# Substitutions in a nanobody against a DUF397 domain-containing protein

The surface covered by this nanobody took in the N-terminal strand of a DUF397 domain-containing protein, a short helix with the loop after it, and a second loop further along the chain. All structures and outcomes here were computed, and none was measured in the lab.

Target sequence: MHHPIRNGIPSRNLGARGWTKPWSDDAGGACVEVKKLADGRVAVRQSTDPDGPALVFTPHEMTSFVTGVKAGDADFLL

Starting nanobody: DVQLVESGGGLVQPGGSLRLSCAYSGSISRVYAVDWYRQAPGKERELVAGIEPNYDGGADSTNYADSVKGRFTISRDSAKNTVYLQMNSLKPEDTAVYYCNAELLVRGEPYVYWGQGTQVTVSS

Predicted starting complex, target first:
């Protein structure tokens, strides 16, 4: 059984290795988890939905997002 | 045509040993990682051990779950396209279906492969 590693892959199929949530708030059980893939892409999932899809982003997309968040550009989401 | 085939499971007494094999074949451009998972009845699948090949002459990178450190050893034979899990000092708690999981580059595209599983039973 095999799956291409691309946007929408069921997150359980990526296995448990390398998922991290250093910003986790344990009170609600929900958080964003991320996994850095071998080719430099990044998978993103909802921690409470292990059978749900992961979104897969390029290194450039993640660099732009992280840079913007550090600059406060995502504060409107709060 | 890529295949991932597990073998080596069986019934063994506590304190015994088994060696699992995960053989991969076909048009594989690169092996990024090979991991062993296990799933006991009524439990979630858990990572047991993983290996990331080093193609530049150094040792492969390995990792282990705390529950198996010192008892299990993961290794790779690149000439045979096989990853092994040597399991020593087996305990009843190690009883599970063991799955091989591989992240492979196949014709320029990365895939994740799962084996069908091999049963390991540790019982008196």

Numbering runs sequentially along each chain and follows no antibody scheme. At the start, the nanobody's CDR3 and Trp114 lay along target Met1 to Ile5, held by backbone hydrogen bonds. Its Asp35 and Glu52 formed salt bridges with target Arg17, and its Tyr32 rested on target Ala38.

Every substitution was in the nanobody. Each mutant was built on and compared with the reference, meaning the best design up to that point.

## 1. Glu103→Asp

The predicted verdict on Glu103→Asp was an impaired binder. Glu103, in CDR3, had packed against target Ile5, and the mutant could not be docked reliably. Aspartate keeps the charge but is one methylene shorter, so reach may have mattered.

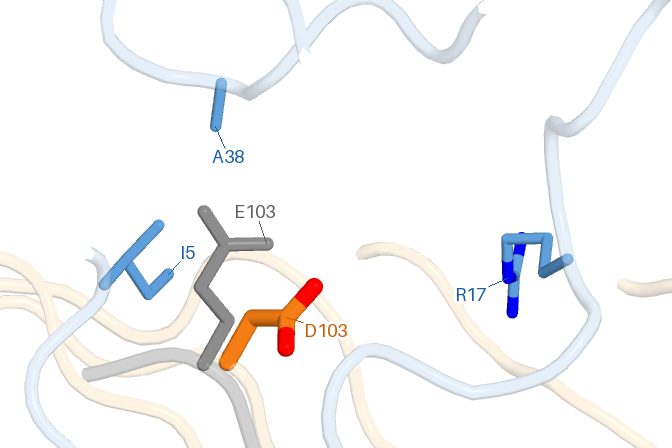
Glu103→Asp near target Ile5, Arg17 and Ala38, with the old side chain gray, the new one orange and target residues blue. These views use one predicted model apiece and draw its polar contacts as dashes; only those that persist from model to model count as bonds in the text.

## 2. Glu103→Leu

With Glu103→Leu, affinity was predicted to fall. Leucine might seem a natural partner for target Ile5, but no dependable complex emerged. Taken with the aspartate result, this suggested that the position needed both length and charge.

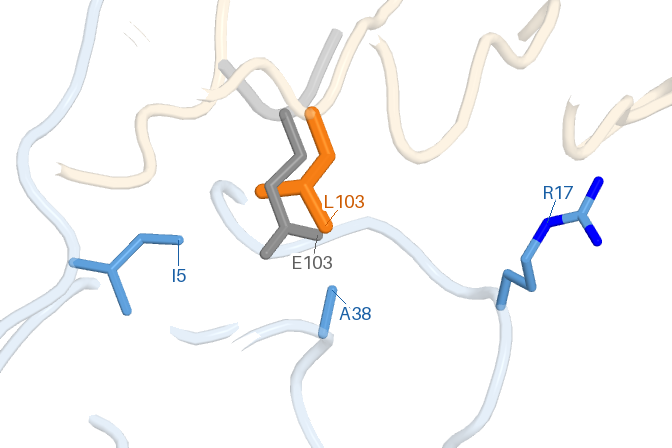
Glu103→Leu beside target Ile5, Arg17 and Ala38.

## 3. Glu103→Asp + Tyr111→Leu

Relative to the reference, Glu103→Asp + Tyr111→Leu weakened the modelled association. The CDR3 residue Tyr111 had covered target His2, His3 and Pro4, and the mutant's placement was uncertain. Since Asp103 was unfavorable alone, the cost of losing the ring could not be judged.

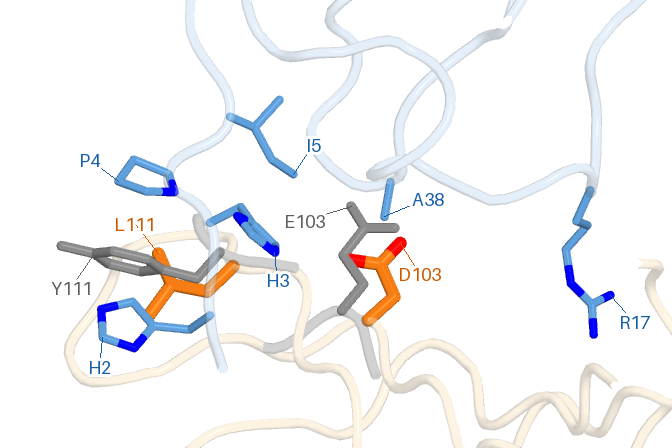
Glu103→Asp + Tyr111→Leu with target His2, His3, Pro4, Ile5, Arg17 and Ala38.

## 4. Tyr111→Asn + Val112→Pro

Tyr111→Asn + Val112→Pro was expected to hold the target more weakly. Val112 had paired its backbone with target His3 and packed against His3, Ile5 and Asn13. Proline lacks the amide hydrogen for strand pairing, while asparagine gives up the neighboring aromatic surface. Either could explain why no trustworthy pose was found.

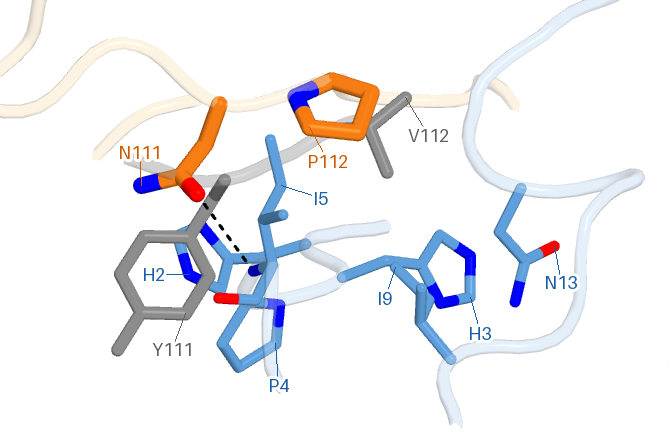
Tyr111→Asn + Val112→Pro with target His2 to Ile5, Ile9 and Asn13.

## 5. Pro110→Glu + Val112→Phe

In the Pro110→Glu + Val112→Phe mutant, predicted recognition was poorer. Both original CDR3 residues had touched target Ile5 and hydrogen-bonded to the target backbone. A charge or a bulky ring might fit badly there, but the binding mode was too uncertain to tell.

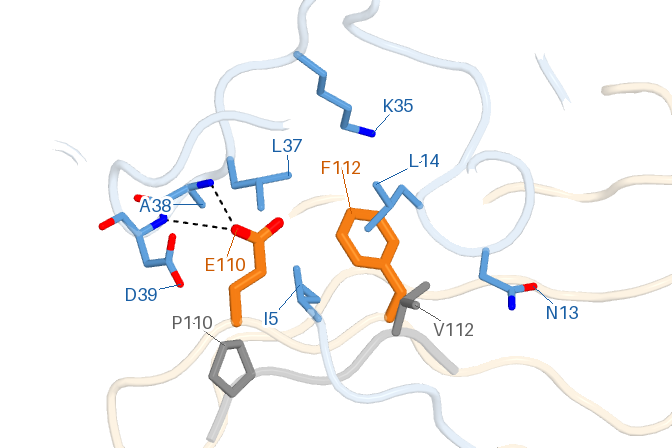
Pro110→Glu + Val112→Phe near target Ile5, Asn13, Leu14, Lys35 and Leu37 to Asp39.

## 6. Asp35→Glu + Val112→Asp

When Asp35→Glu + Val112→Asp was introduced, computed binding declined, and the complex was poorly defined. Glutamate could in principle have kept the salt bridge from CDR1 to target Arg17. A carboxylate against target Ile5 seemed the likelier problem, though neither substitution was tested alone.

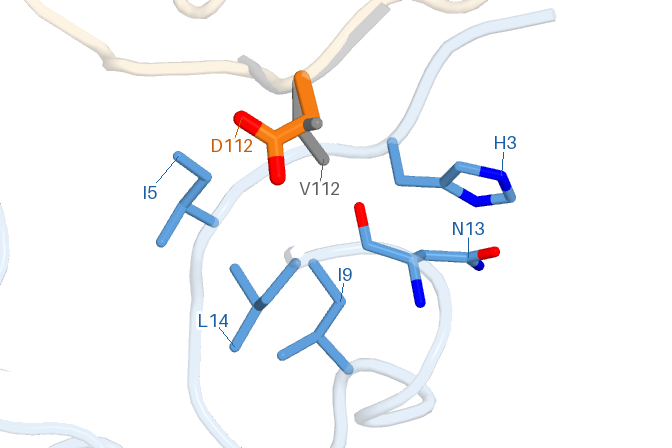
Val112→Asp laid onto the earlier design's pose, with target His3, Ile5, Ile9, Asn13 and Leu14.

## 7. Pro53→Val + Pro110→Ala

For Pro53→Val + Pro110→Ala, the predicted verdict was a greatly improved binder, and it became the reference. Position 53, in CDR2, made no lasting target contact before or after. Position 110 left target Ile5 to pack against target Asp39, with a backbone hydrogen bond to it.

Glu103 also left Ile5, gaining a salt bridge to target Lys35 and a hydrogen bond to the target Ala38 backbone. At target Arg17, nanobody Ala33 came into contact while Tyr37 and Leu47 let go. Removing prolines may have let the loops resettle, but the credit belonged to the pair.

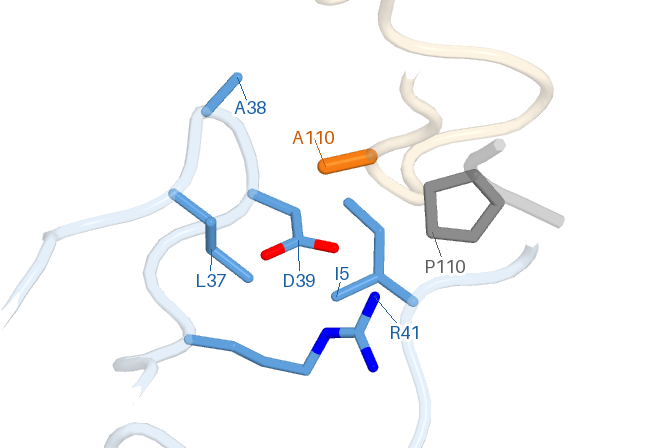
Pro110→Ala with target Ile5, Leu37, Ala38, Asp39 and Arg41.

## 8. Ile51→Val + Leu105→Glu

With Ile51→Val + Leu105→Glu, affinity was expected to drop. Ile51 in CDR2 had only grazed target Arg17, and Leu105 in CDR3 had packed against target Ala38 and Asp39. Neither replacement kept a stable contact. Glu103 lost its bridge to target Lys35 and, like Ala110, returned to target Ile5. Repulsion between Glu105 and Asp39 was a plausible cause.

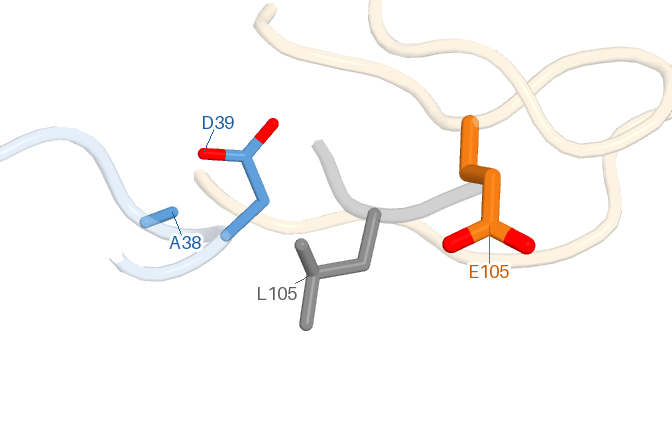
Leu105→Glu beside target Ala38 and Asp39.

## 9. Glu109→Arg + Tyr111→Asp

Against the reference, Glu109→Arg + Tyr111→Asp loosened the predicted association. Glu109 in CDR3 had formed a salt bridge with target Arg6, whereas arginine put a positive charge near target Arg41. Asp111 kept contact with target His2 and hydrogen-bonded to it, but lost Pro4. Both new residues bonded to the target Ile5 backbone, which apparently did not make up for the losses.

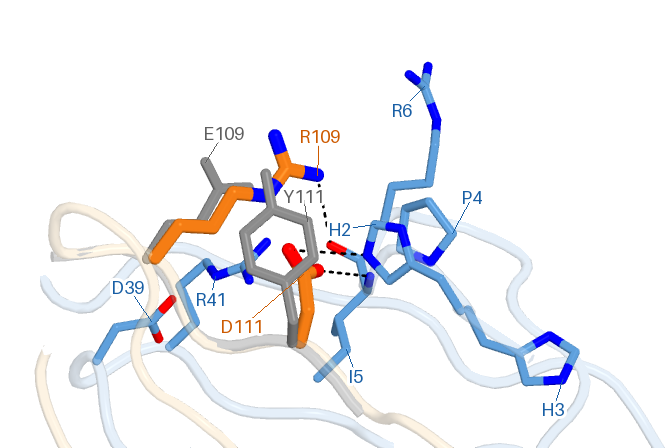
Glu109→Arg + Tyr111→Asp with target His2 to Arg6, Asp39 and Arg41.

## 10. Val112→Met

Val112→Met was predicted to hold the target more tightly and was carried forward. Like valine, methionine paired its backbone with target His3 and packed against Ile5 and Leu14. Framework Arg45 gained a hydrogen bond to the target Arg12 backbone. A flexible nonpolar chain may have fitted this spot well, but its unchanged partners did not explain the gain.

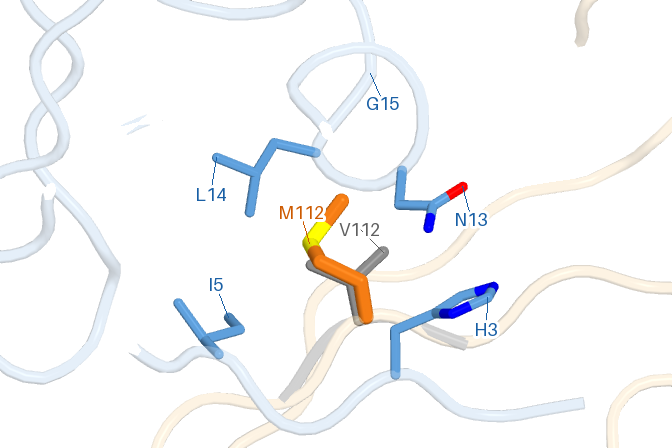
Val112→Met among target His3, Ile5, Asn13, Leu14 and Gly15.

## 11. Glu103→Tyr

In the Glu103→Tyr mutant, modelled recognition was far poorer. Glutamate had bridged to target Lys35 and both packed against and hydrogen-bonded to target Ala38. Tyrosine is bulkier and cannot form that salt bridge, which may be why no credible docking remained.

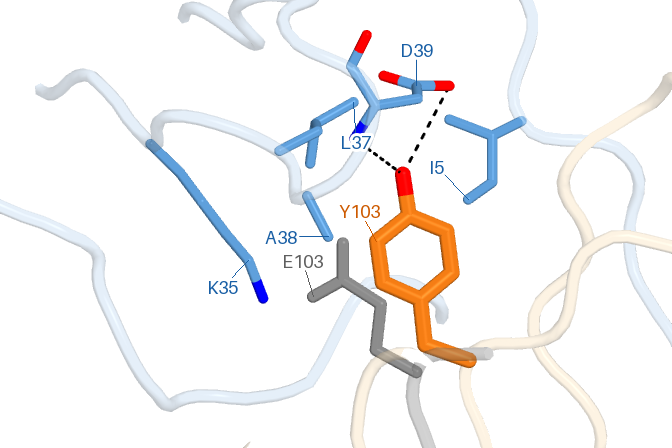
Glu103→Tyr near target Ile5, Lys35 and Leu37 to Asp39.

## 12. Gly50→Ser + Leu105→Val

Once Gly50→Ser + Leu105→Val was introduced, predicted binding improved, making this the new reference. Ser50 in CDR2 only brushed target Arg17, as glycine had, but nanobody Asp35, Leu47 and Glu52 now packed against that arginine. Val105 kept target Ala38 and dropped Asp39. Closer packing around Arg17 may have helped, though the substitutions were not separated.

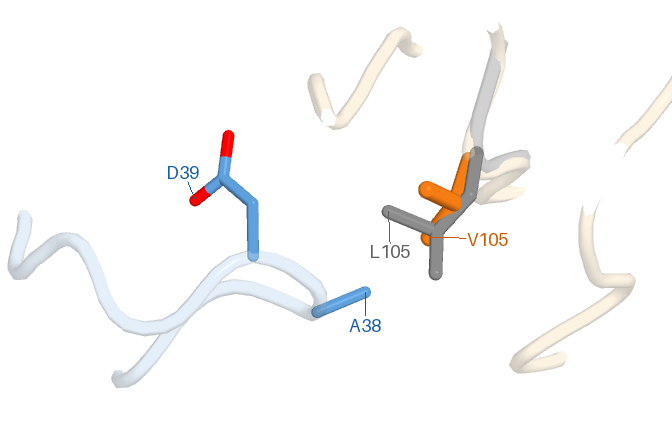
Leu105→Val next to target Ala38 and Asp39.

## 13. Asn101→His

The computed verdict on Asn101→His was a weaker binder. Asparagine at this CDR3 position had no persistent target contact, while histidine hydrogen-bonded to the target Asn13 backbone. However, Trp114 lost its packing against target Asn13 and Gly15, and Arg45 lost its bond to target Arg12. The new bond seemed to cost more than it brought.

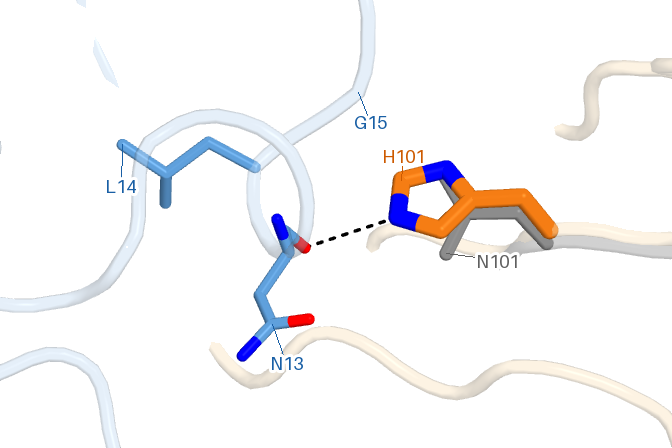
Asn101→His beside target Asn13, Leu14 and Gly15.

## 14. Asp35→Thr + Met112→Val

With Asp35→Thr + Met112→Val, affinity was predicted to hold roughly steady, so the reference stayed. Threonine gave up the salt bridge to target Arg17, while Ser50 packed against that residue and Tyr37 bonded to its backbone, perhaps compensating. Val112 kept target His3 and Ile5 but lost Leu14, and Glu103 lost target Ala38.

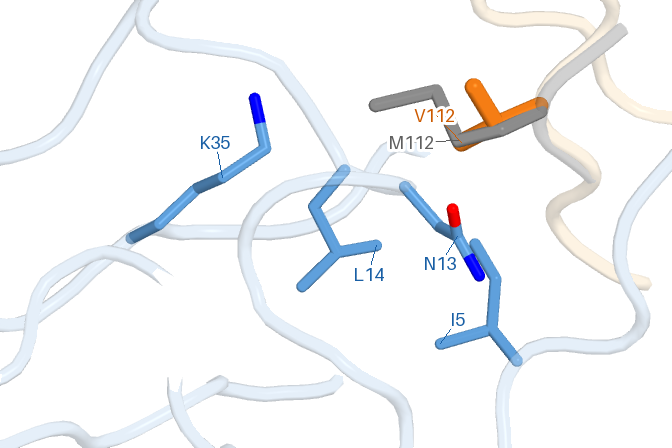
Met112→Val with target Ile5, Asn13, Leu14 and Lys35.

## 15. Asp35→Thr

Asp35→Thr alone left the modelled association essentially unaltered and was not kept. Threonine scarcely reached target Arg17, Ser50 again moved in, and Glu103 again lost target Ala38. The Asp35 salt bridge thus looked dispensable here. Comparison with the previous mutant also suggested little difference between methionine and valine at 112 in this background.

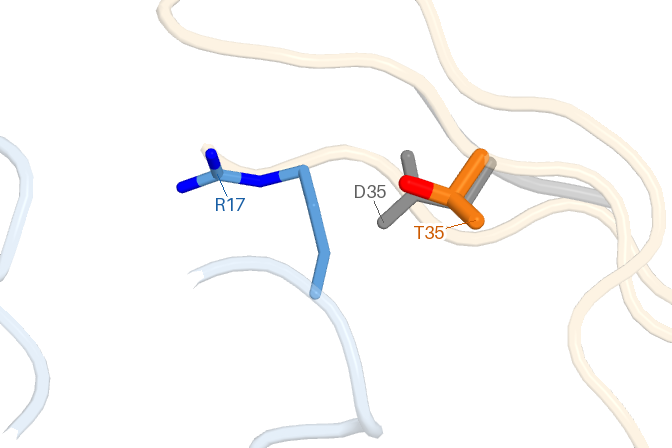
Asp35→Thr next to target Arg17.

## 16. Tyr32→Asp + Met112→Phe

Tyr32→Asp + Met112→Phe was expected to hold the target far more weakly. Tyr32 in CDR1 had rested on target Ala38, and Met112 on target Ile5 and Leu14. The mutant had no reliable placement. Lost aromatic packing or crowding by phenylalanine could each have been responsible.

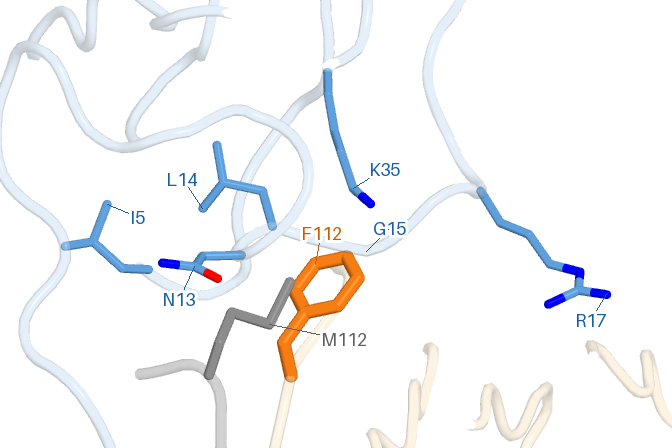
Met112→Phe among target Ile5, Asn13, Leu14, Gly15, Arg17 and Lys35.

## 17. Asn101→His + Met112→Val

In the Asn101→His + Met112→Val mutant, predicted recognition about equalled that of the reference, which was retained. His101 again bonded to target Asn13, and Trp114 again lost its packing there and at Gly15. This time Arg45 kept its bond, and Val112 packed against target His3, Ile5 and Leu14. The smaller valine may have left room for histidine, which had been unfavorable alongside methionine.

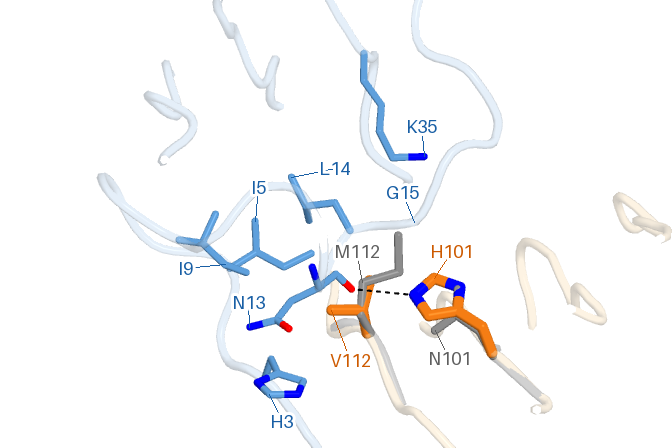
Asn101→His + Met112→Val with target His3, Ile5, Ile9, Asn13 to Gly15 and Lys35.

## The resulting design and what this target wants

The best design was mutant 12, carrying Gly50→Ser + Pro53→Val + Leu105→Val + Pro110→Ala + Val112→Met. It was predicted to bind far better than the start, with moderate confidence in the modelled interface.

Final nanobody: DVQLVESGGGLVQPGGSLRLSCAYSGSISRVYAVDWYRQAPGKERELVASIEVNYDGGADSTNYADSVKGRFTISRDSAKNTVYLQMNSLKPEDTAVYYCNAELVVRGEAYMYWGQGTQVTVSS

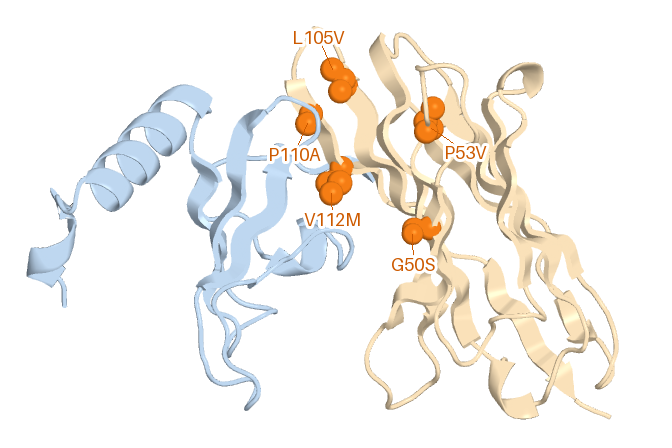
The whole final complex, with the target pale blue, the nanobody pale orange and side chains that differ from the start as orange spheres.

The predictions favored backbone pairing of nanobody positions 112 and 114 with the target's N-terminal strand. Methionine or valine suited 112, against target Ile5 and Leu14, with Tyr111 and Tyr113 on target His2 and Trp114 on target Asn13 and Gly15.

Glutamate at 103 was the clearest preference. It ended up bridging target Arg17 and Lys35, and aspartate, leucine and tyrosine all fared worse. Around target Ala38 and Asp39, the favored design had Tyr32 and the small nonpolar Val105 and Ala110. Target Arg17 was surrounded by nanobody Ala33, Asp35, Leu47 and Glu52, although threonine served about as well at 35.

The predictions argued against replacing Glu103 or combining His101 with Met112. More tentatively, since these were only tested in pairs, they disfavored proline, aspartate or phenylalanine at 112, an acid at 32, 105 or 110, arginine at 109, and loss of the ring at 111.